The target is an ImmA/IrrE family metallo-endopeptidase from Kocuria: MYDPWEHAEQLGLSVRYTPSLGTMGLYEHGTIWLLPDMAQRVERCVLAHELSHAVHGDEPTNDRALYARREQRADREAARWLISEGDLRRCAQMTDDMGAWALELDVTGWILTARLQDLEKENAA

The starting binder is an antibody Fv: VH: EVQLVQSGAEVKKPGASVKVSCKASGYTFTSYVMHWVRQAPGQGLEWIGGIFPRQGTTIYRRKFQGRVTMTADTSTSTVYMELSSLRSEDTAVYYCAREDEGAFGYWGQGTLVTVSS VL: DVQVTQSPSSLSASVGDRVTITCRSSQSTAHSPYLFFFSWYLHKPGKAPQLLIYEAFIRASGVPDRFSGSGSGTDFTLTISSLQPEDFATYYCMQLGAKRATFGQGTKVEIK

Structure prediction before any mutation:
């Protein structure tokens, strides 16, 4: 059971909130910045995404290609942390409604999508 | 249950201002961004802006910057949108809508503002 | 500025038909999808808009399962699998990023 707030604490990272942030989350110099007043389901996914940047030492960049690669990795890695294959099997036994899976797993739709895409690539290889 | 109740219809002349209210109930008022959306006759939905009631921080669509002011009164759980220097093209139904999980799940009933000479 | 192009502008259909409406965003969500949310609304004259789908494919509470959403990146689709009499309305998509919303121009679904 992955908890991104515990993960941030283990890494010694500061998690801070500001309503003037131009995005939902940002990692910079050992600090993760978040928008306040996000739903808990959204916040845990955003925090996990930013933790991937922190683990890899990503700093803000103007390189569009590098940014895109880092964002894709961050979603894939966060999705792997948040959603196990066992979680997916359990959800599939309950329903074929993917929206219900996102709610059951307490994740956003985009994180669930990233996990399923990652699993499809893994199985194709 | 979540309810958003808006003030009544307004008739204004060009150049005047209008202030529409949206009273919220059934949830923690300060925990959700409130947005304003309008629909002019024969047109689609148009986002105007939003307000974080706890901090009073606002974000306005560029088109309305300088003419719109949104405020929140946490003691009455009410959001206000004031639009100044009214023009005939500002005639529309104005809605407040609460943001939850990246979507507008709850809407006020709408307030017709008519701008005519 | 994000632009959202919705297609078609209108369509005529019969009860029981499968209806598909698409939206295309000028800003891709594939590179940073947590920056944007995508949702679908039903709007009838004289009523407030009603949320149908959020986060591209999650049905709002009380919305029948004939409504489904799909898509990622720049292209998103609303599907009504079997159109019912109460579904004749105007449909809007919306993209929300960093608390800024952009609606598509709408699709009017009319009875044939």
């Amino acid at each position: 059971m992955y908890d991104p707030w515990e993960h941030a604490e283990q890494l010694g990272l500061s998690v801070r909130y500001t309503p003037s942030l131009g995005t939902m989350g940002l990692y910079e110099h050992g600090t993760i910045w978040l928008l306040p007043d996000m739903a808990q389901r959204v916040e845990r996914c955003v925090l996990a995404h930013e933790l991937s940047h922190a683990v890899h030492g990503d700093e803000p960049t103007n390189d569009r290609a590098l940014y895109a690669r880092r964002e894709q990795r961050a979603d894939r890695e966060a999705a792997r942390w948040l959603i196990s294959e066992g979680d997916l099997r359990r959800c599939a036994q309950m329903t074929d409604d993917m929206g219900a899976w996102a709610l059951e797993l307490d994740v956003t739709g985009w994180i669930l999508t990233a996990r399923l895409q990652d699993l499809e690539k893994e199985n194709a290889a | 249950e979540v309810q958003l109740v808006q003030s009544g219809a307004e008739v204004k002349k060009p150049g005047a201002s209008v202030k529409v209210s949206c009273k919220a109930s059934g949830y923690t008022f300060t925990s959700y961004v409130m947005h304003w959306v309008r629909q002019a006759p024969g047109q689609g939905l148009e986002w105007i802006g939003g307000i974080f009631p706890r901090q009073g921080t606002t974000i306005y669509r560029r088109k309305f910057q300088g003419r719109v002011t949104m405020t929140a009164d946490t003691s009455t759980s009410t959001v206000y949108m004031e639009l100044s220097s009214l023009r005939s093209e500002d005639t529309a139904v104005y809605y407040c809508a609460r943001e939850d999980e990246g979507a507008f799940g709850y809407w006020g009933q709408g307030t017709l503002v008519t701008v005519s000479s | 500025d994000v632009q959202v192009t919705q297609s078609p502008s209108s369509l005529s259909a019969s009860v029981g038909d499968r209806v598909t409406i698409t939206c295309r965003s000028s800003q891709s969500t594939a590179h940073s999808p947590y920056l944007f949310f995508f949702s679908w609304y039903l709007h009838k004259p004289g009523k407030a808009p009603q949320l149908l789908i959020y986060e591209a494919f999650i049905r709002a509470s009380g919305v029948p399962d004939r409504f489904s959403g799909s898509g990622s990146g720049t292209d998103f689709t609303l599907t009504i699998s079997s159109l019912q009499p109460e579904d004749f309305a105007t449909y809007y998509c919306m993209q929300l990023g960093a608390k800024r919303a952009t609606f598509g121009q709408g699709t009017k679904v009319e009875i044939k």

Binder residues carry the prefix H: for the heavy chain or L: for the light chain, and target residues have none. Numbering runs sequentially along each chain, following no antibody scheme.

The site is built mostly from helices and loops. In the starting design, CDR-L1 lies against residues including M24, V42, H49 and W110, CDR-L2 covers the region around G99 and G109, and the heavy chain forms salt bridges with D37 and R41. All structures and changes in binding described here come from computation, not experiment. Each design is made from, and compared with, the template, meaning the best design so far.

Q: What does L:F57N, in CDR-L2, do to binding?

A: The design is predicted to bind much more weakly and is set aside. L:F57 rests against M98, G99, G109 and L112, a patch that a small, polar asparagine probably cannot cover. The variant has no reliable pose, so its own contacts are unknown.

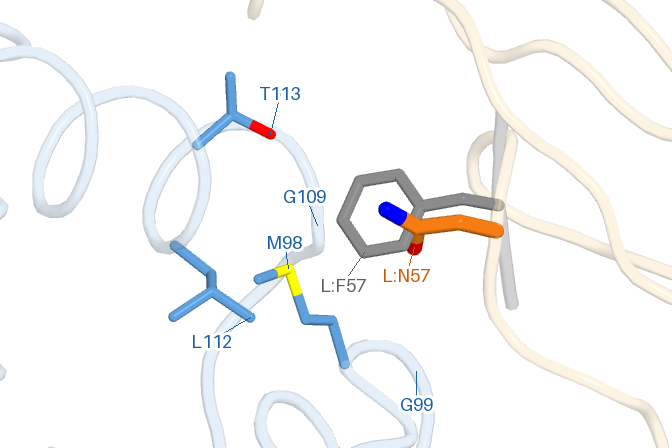
L:F57N, with the old side chain in gray, the new one in orange, and target residues M98, G99, G109 and L112 in blue. Dashes in these pictures mark polar contacts in a single prediction; the text counts only contacts that most of the models share.

Q: How does L:H31F, in CDR-L1, fare?

A: Much weaker binding is predicted, so the template stands. The histidine touches A68, while the phenylalanine variant cannot be placed with confidence. A larger, nonpolar ring may be a poor match for this helix, which carries charged residues such as E71.

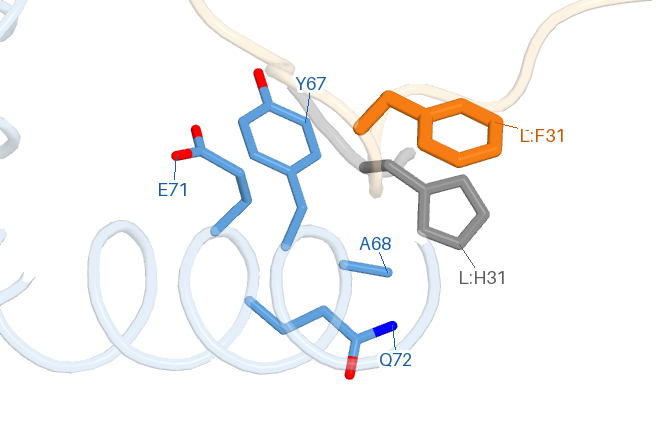
L:H31F beside Y67, A68, E71 and Q72.

Q: What follows from L:K99V, in CDR-L3?

A: This design is predicted to bind more tightly and becomes the template. The lysine only grazes target L35, and the valine makes no lasting contact. Elsewhere, H:F52 gains contact with L35 and L:Y34 loses M24. The benefit may be indirect, with the shorter, uncharged side chain letting nearby loops settle differently.

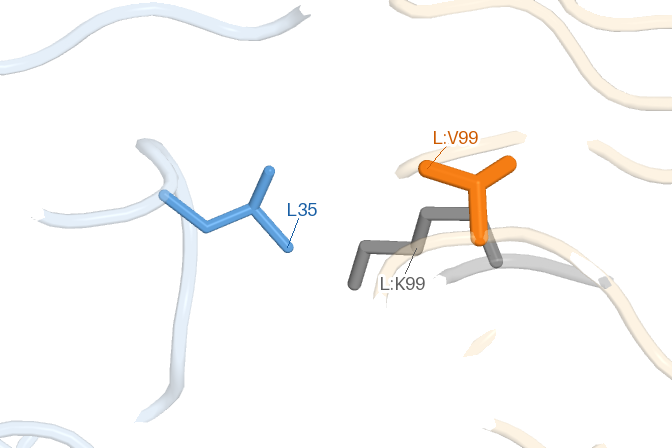
L:K99V near target residue L35.

Q: Does H:S31M, in CDR-H1, change binding?

A: Yes, it is predicted to bind far more weakly, and serine stays. The serine just brushes D37, and no dependable pose emerges with methionine. A long hydrophobic side chain may fit badly at this acidic edge.

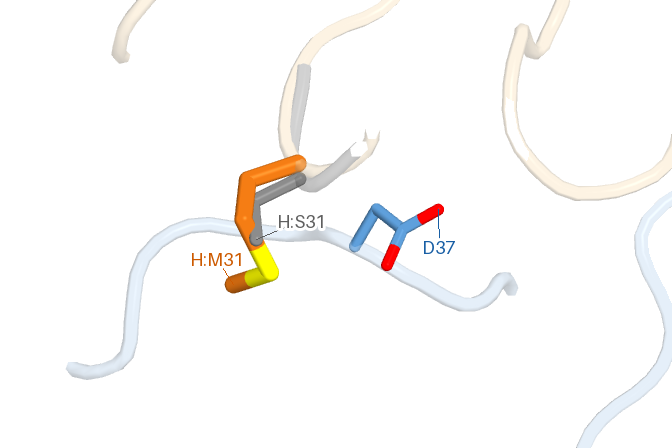
H:S31M near D37.

Q: What is the effect of H:Q55Y, in CDR-H2?

A: Predicted binding is much weaker, and the substitution is dropped. The glutamine lies against P19. Aromatic rings often stack well on proline, but this one may lack room, although the variant's pose is too uncertain to tell.

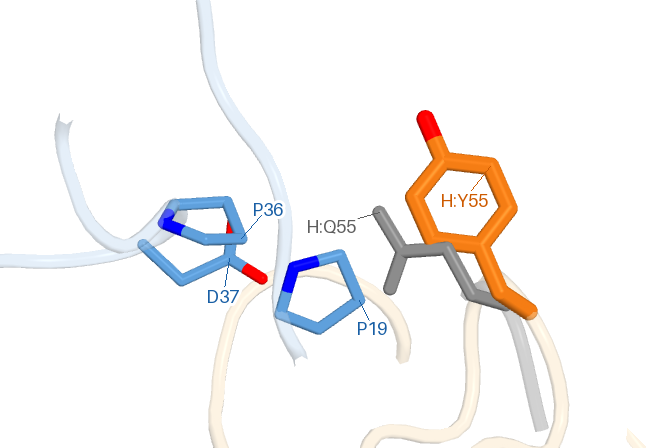
H:Q55Y, overlaid on the template's pose, with P19, P36 and D37.

Q: What happens with L:H31D, in CDR-L1?

A: The design is predicted to bind much more tightly and is the new template. The histidine, which by now rests on Y67, gives way to an aspartate that forms a salt bridge with R64. Set beside the phenylalanine result, this suggests that the position benefits from charge pairing more than from ring packing.

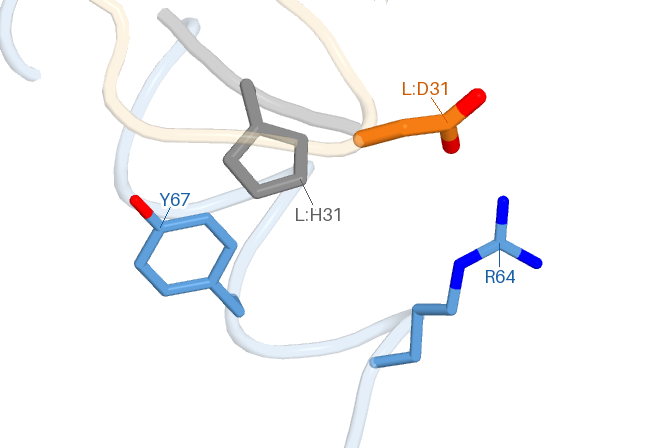
L:H31D with R64 and Y67.

Q: How does L:Y34N, also in CDR-L1, compare with the template?

A: It is predicted to bind about as tightly, and tyrosine is retained. The tyrosine contacts H49 and W110 and hydrogen-bonds to E50, whereas asparagine sits against E71 and D75. The new contacts may offset those lost, so a well-connected residue can still be replaceable.

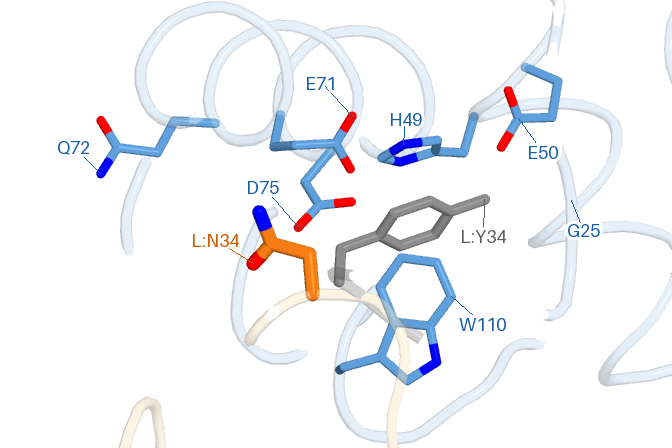
L:Y34N among H49, E50, E71, D75 and W110.

Q: What does L:A98M do in CDR-L3?

A: The variant is expected to bind far more weakly, so alanine remains. Its methyl group tucks against G22, T23 and target L35, in a space that is probably too small for methionine. No trustworthy pose is available to check this.

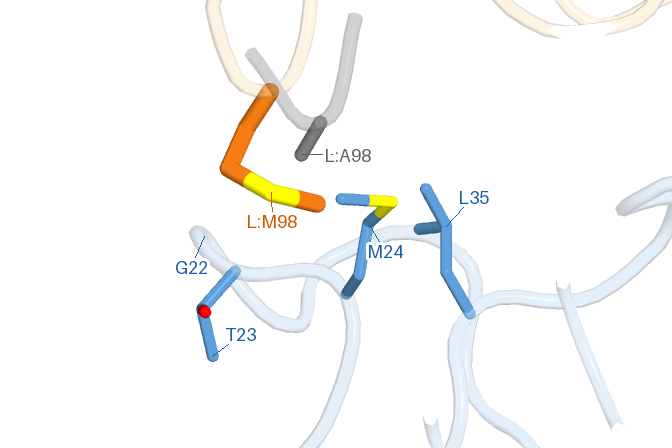
L:A98M with target residues G22, T23, M24 and L35.

Q: How does binding respond to L:E55T, in CDR-L2?

A: It is predicted to become much weaker, and the template is unchanged. The glutamate forms a salt bridge with R41, touches T108 and hydrogen-bonds to the G109 backbone. The variant cannot be positioned reliably, but a short, neutral threonine would lose the charge pair and probably the reach.

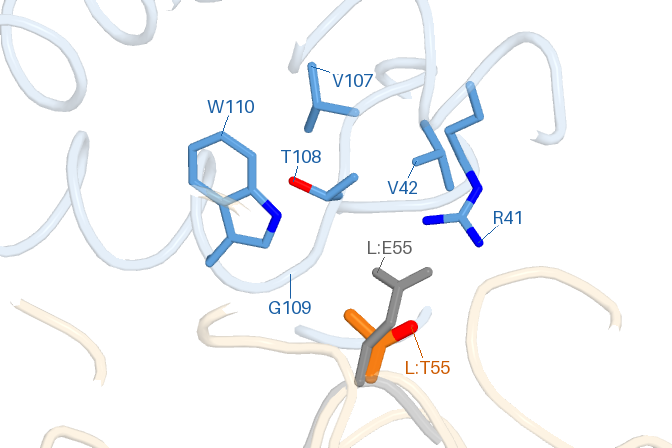
L:E55T, overlaid on the template's pose, with R41, T108 and G109.

Q: And H:T30D, in CDR-H1?

A: Predicted binding is essentially unchanged, and the substitution is not kept. Threonine and aspartate both merely skim D37, apparently too loosely for the added charge to matter.

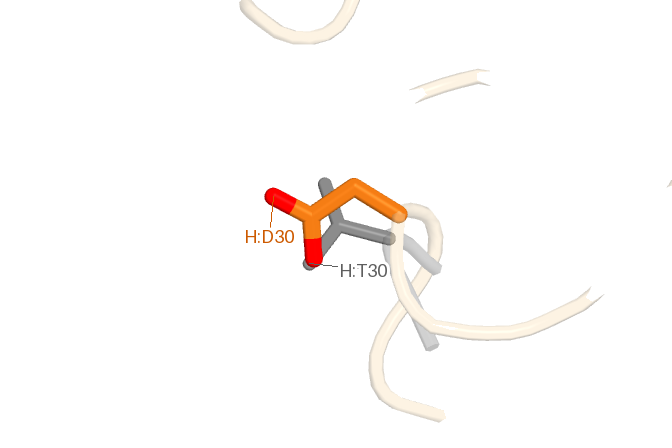
H:T30D, with no target residue close enough to be drawn.

Q: What comes of L:G97Y, in CDR-L3?

A: Much tighter binding is predicted, and this design takes over as the template. Glycine hardly reaches M24, while tyrosine hydrogen-bonds to T23. L:P33 also gains contacts with H49, D75 and W110, although L:Y34 loses H49 and L:A98 loses target L35. Both the new hydrogen bond and a reseating of CDR-L1 may contribute.

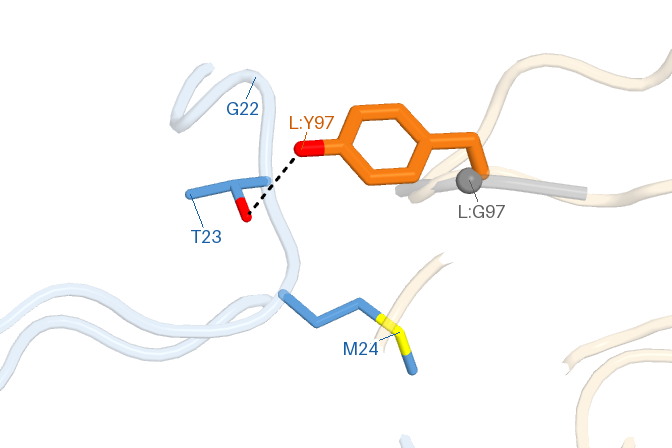
L:G97Y beside G22, T23 and M24.

Q: How does H:T57L, in CDR-H2, turn out?

A: It is predicted to bind much more weakly, so threonine stays. Threonine lies against P19, and leucine keeps that contact while adding S20. The contacts do not explain the loss.

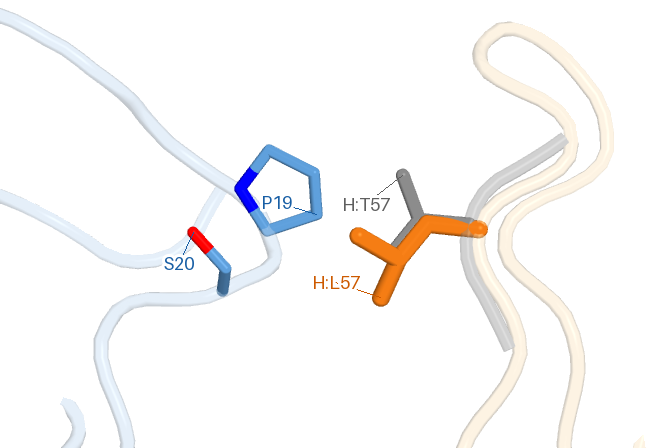
H:T57L with P19 and S20.

Q: What is the result of L:P33E, in CDR-L1?

A: This design is predicted to bind far more weakly and is discarded. Proline nestles against H49, D75 and W110, but glutamate holds no stable contact. Elsewhere, L:L35 gains M24 and L:F57 gains L112, while H:F52 loses target L35 and L:Y34 loses M24 and G25. Proline may hold the loop in shape, and D75 may repel an acid.

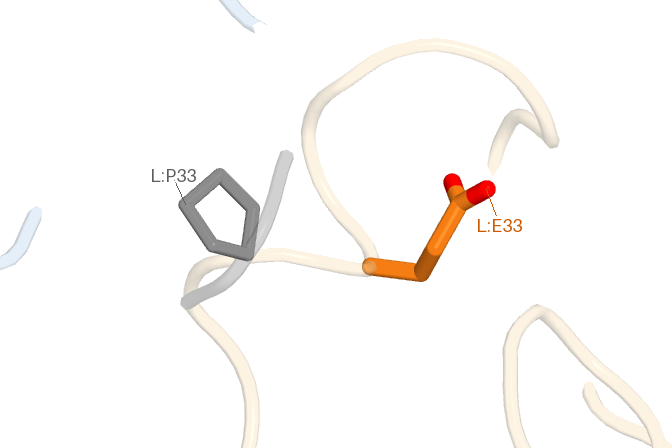
L:P33E, with the template overlaid on the variant's pose and no target residue close enough to be drawn.

Q: Does H:F52I, in CDR-H2, make a difference?

A: Yes, predicted binding is much weaker, and phenylalanine is kept. Its ring spans target residues P19, L35 and P36, whereas isoleucine reaches only P19. Both are hydrophobic, so the breadth of the ring seems to matter.

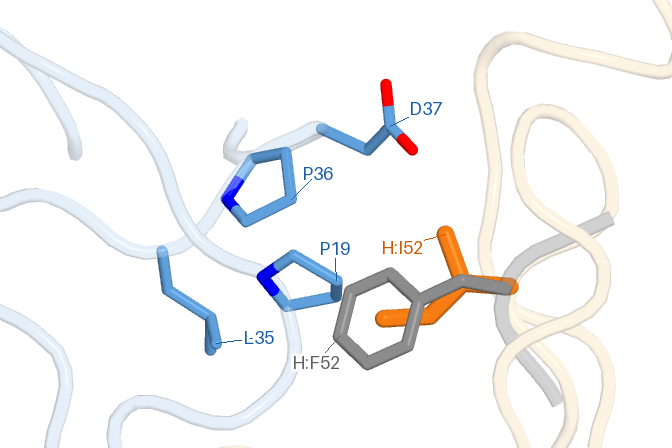
H:F52I with target residues P19, L35, P36 and D37.

Q: What does L:F57N, in CDR-L2, do on the current template?

A: Once again the variant is predicted to bind much more weakly and is not adopted. The phenylalanine here covers M98, G99 and G109, and asparagine yields no convincing pose. The gains in other loops apparently cannot make up for losing this ring.

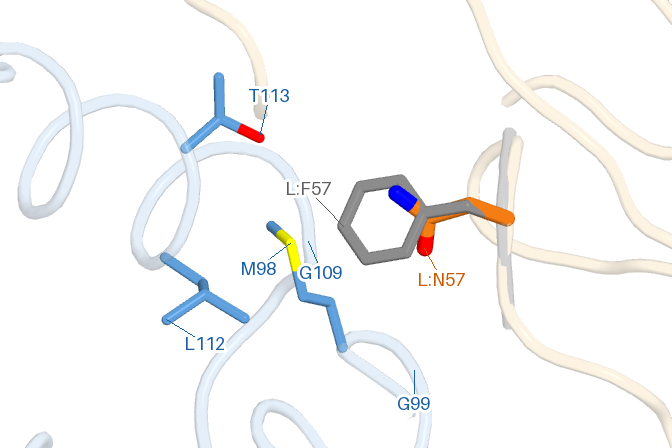
L:F57N, overlaid on the template's pose, with M98, G99, G109 and L112.

Q: How does L:F36Y, in CDR-L1, affect binding?

A: The design is expected to bind far more weakly, leaving the template as it is. Phenylalanine contacts G109 and W110, and tyrosine keeps only W110. The added hydroxyl may be hard to accommodate and may shift the ring away from G109.

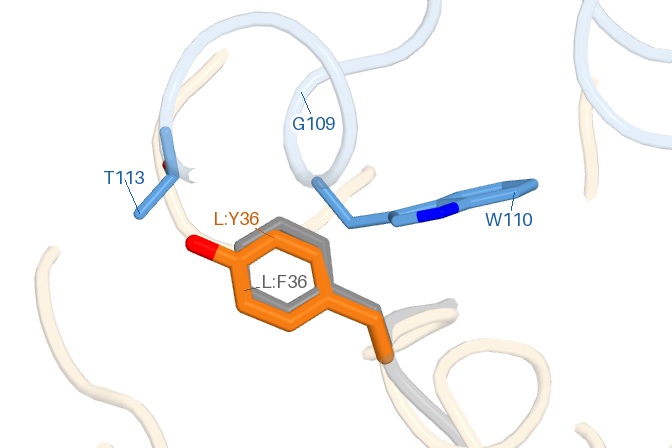
L:F36Y beside G109, W110 and T113.

The best design overall carries L:H31D/L:G97Y/L:K99V and is predicted to bind much more tightly than the start, with a confidently modelled interface.

Its sequence is: VH: EVQLVQSGAEVKKPGASVKVSCKASGYTFTSYVMHWVRQAPGQGLEWIGGIFPRQGTTIYRRKFQGRVTMTADTSTSTVYMELSSLRSEDTAVYYCAREDEGAFGYWGQGTLVTVSS VL: DVQVTQSPSSLSASVGDRVTITCRSSQSTADSPYLFFFSWYLHKPGKAPQLLIYEAFIRASGVPDRFSGSGSGTDFTLTISSLQPEDFATYYCMQLYAVRATFGQGTKVEIK

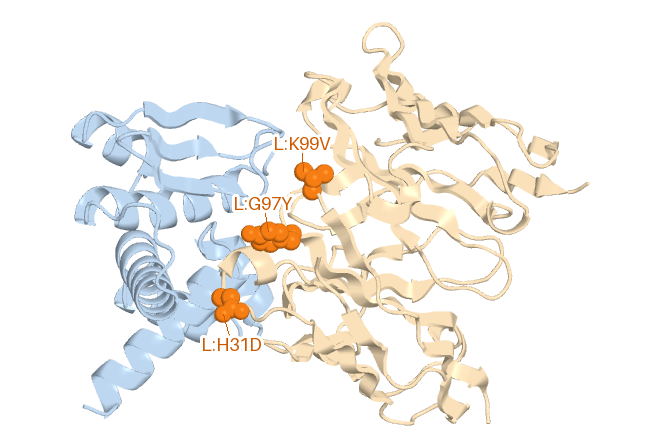
The whole final complex, with the target in pale blue, the binder in pale orange and the side chains that differ from the start as orange spheres.

Against this target, the predictions favor broad nonpolar rings on three patches: L:F57 over M98, G99 and G109, L:F36 on G109 and W110, and H:F52 across P19, L35 and P36. They also favor proline at L:33, a small residue at L:98, a tyrosine at L:97 that reaches T23, and valine over lysine at L:99.

Acidic side chains are favored where an arginine is within reach. L:E55 pairs with R41, and L:D31 pairs with R64 when introduced, although that bridge is not among the final design's main contacts. L:F37, L:I58, L:R59 and H:E101 also sit in the modelled interface but are untested, while L:34 tolerates asparagine and H:30 tolerates aspartate.

The predictions argue against shrinking those three phenylalanines or making them more polar, against removing the acid at L:55, and against glutamate at L:33 or phenylalanine at L:31. They also disfavor the bulkier side chains tried at L:98, H:31, H:55 and H:57.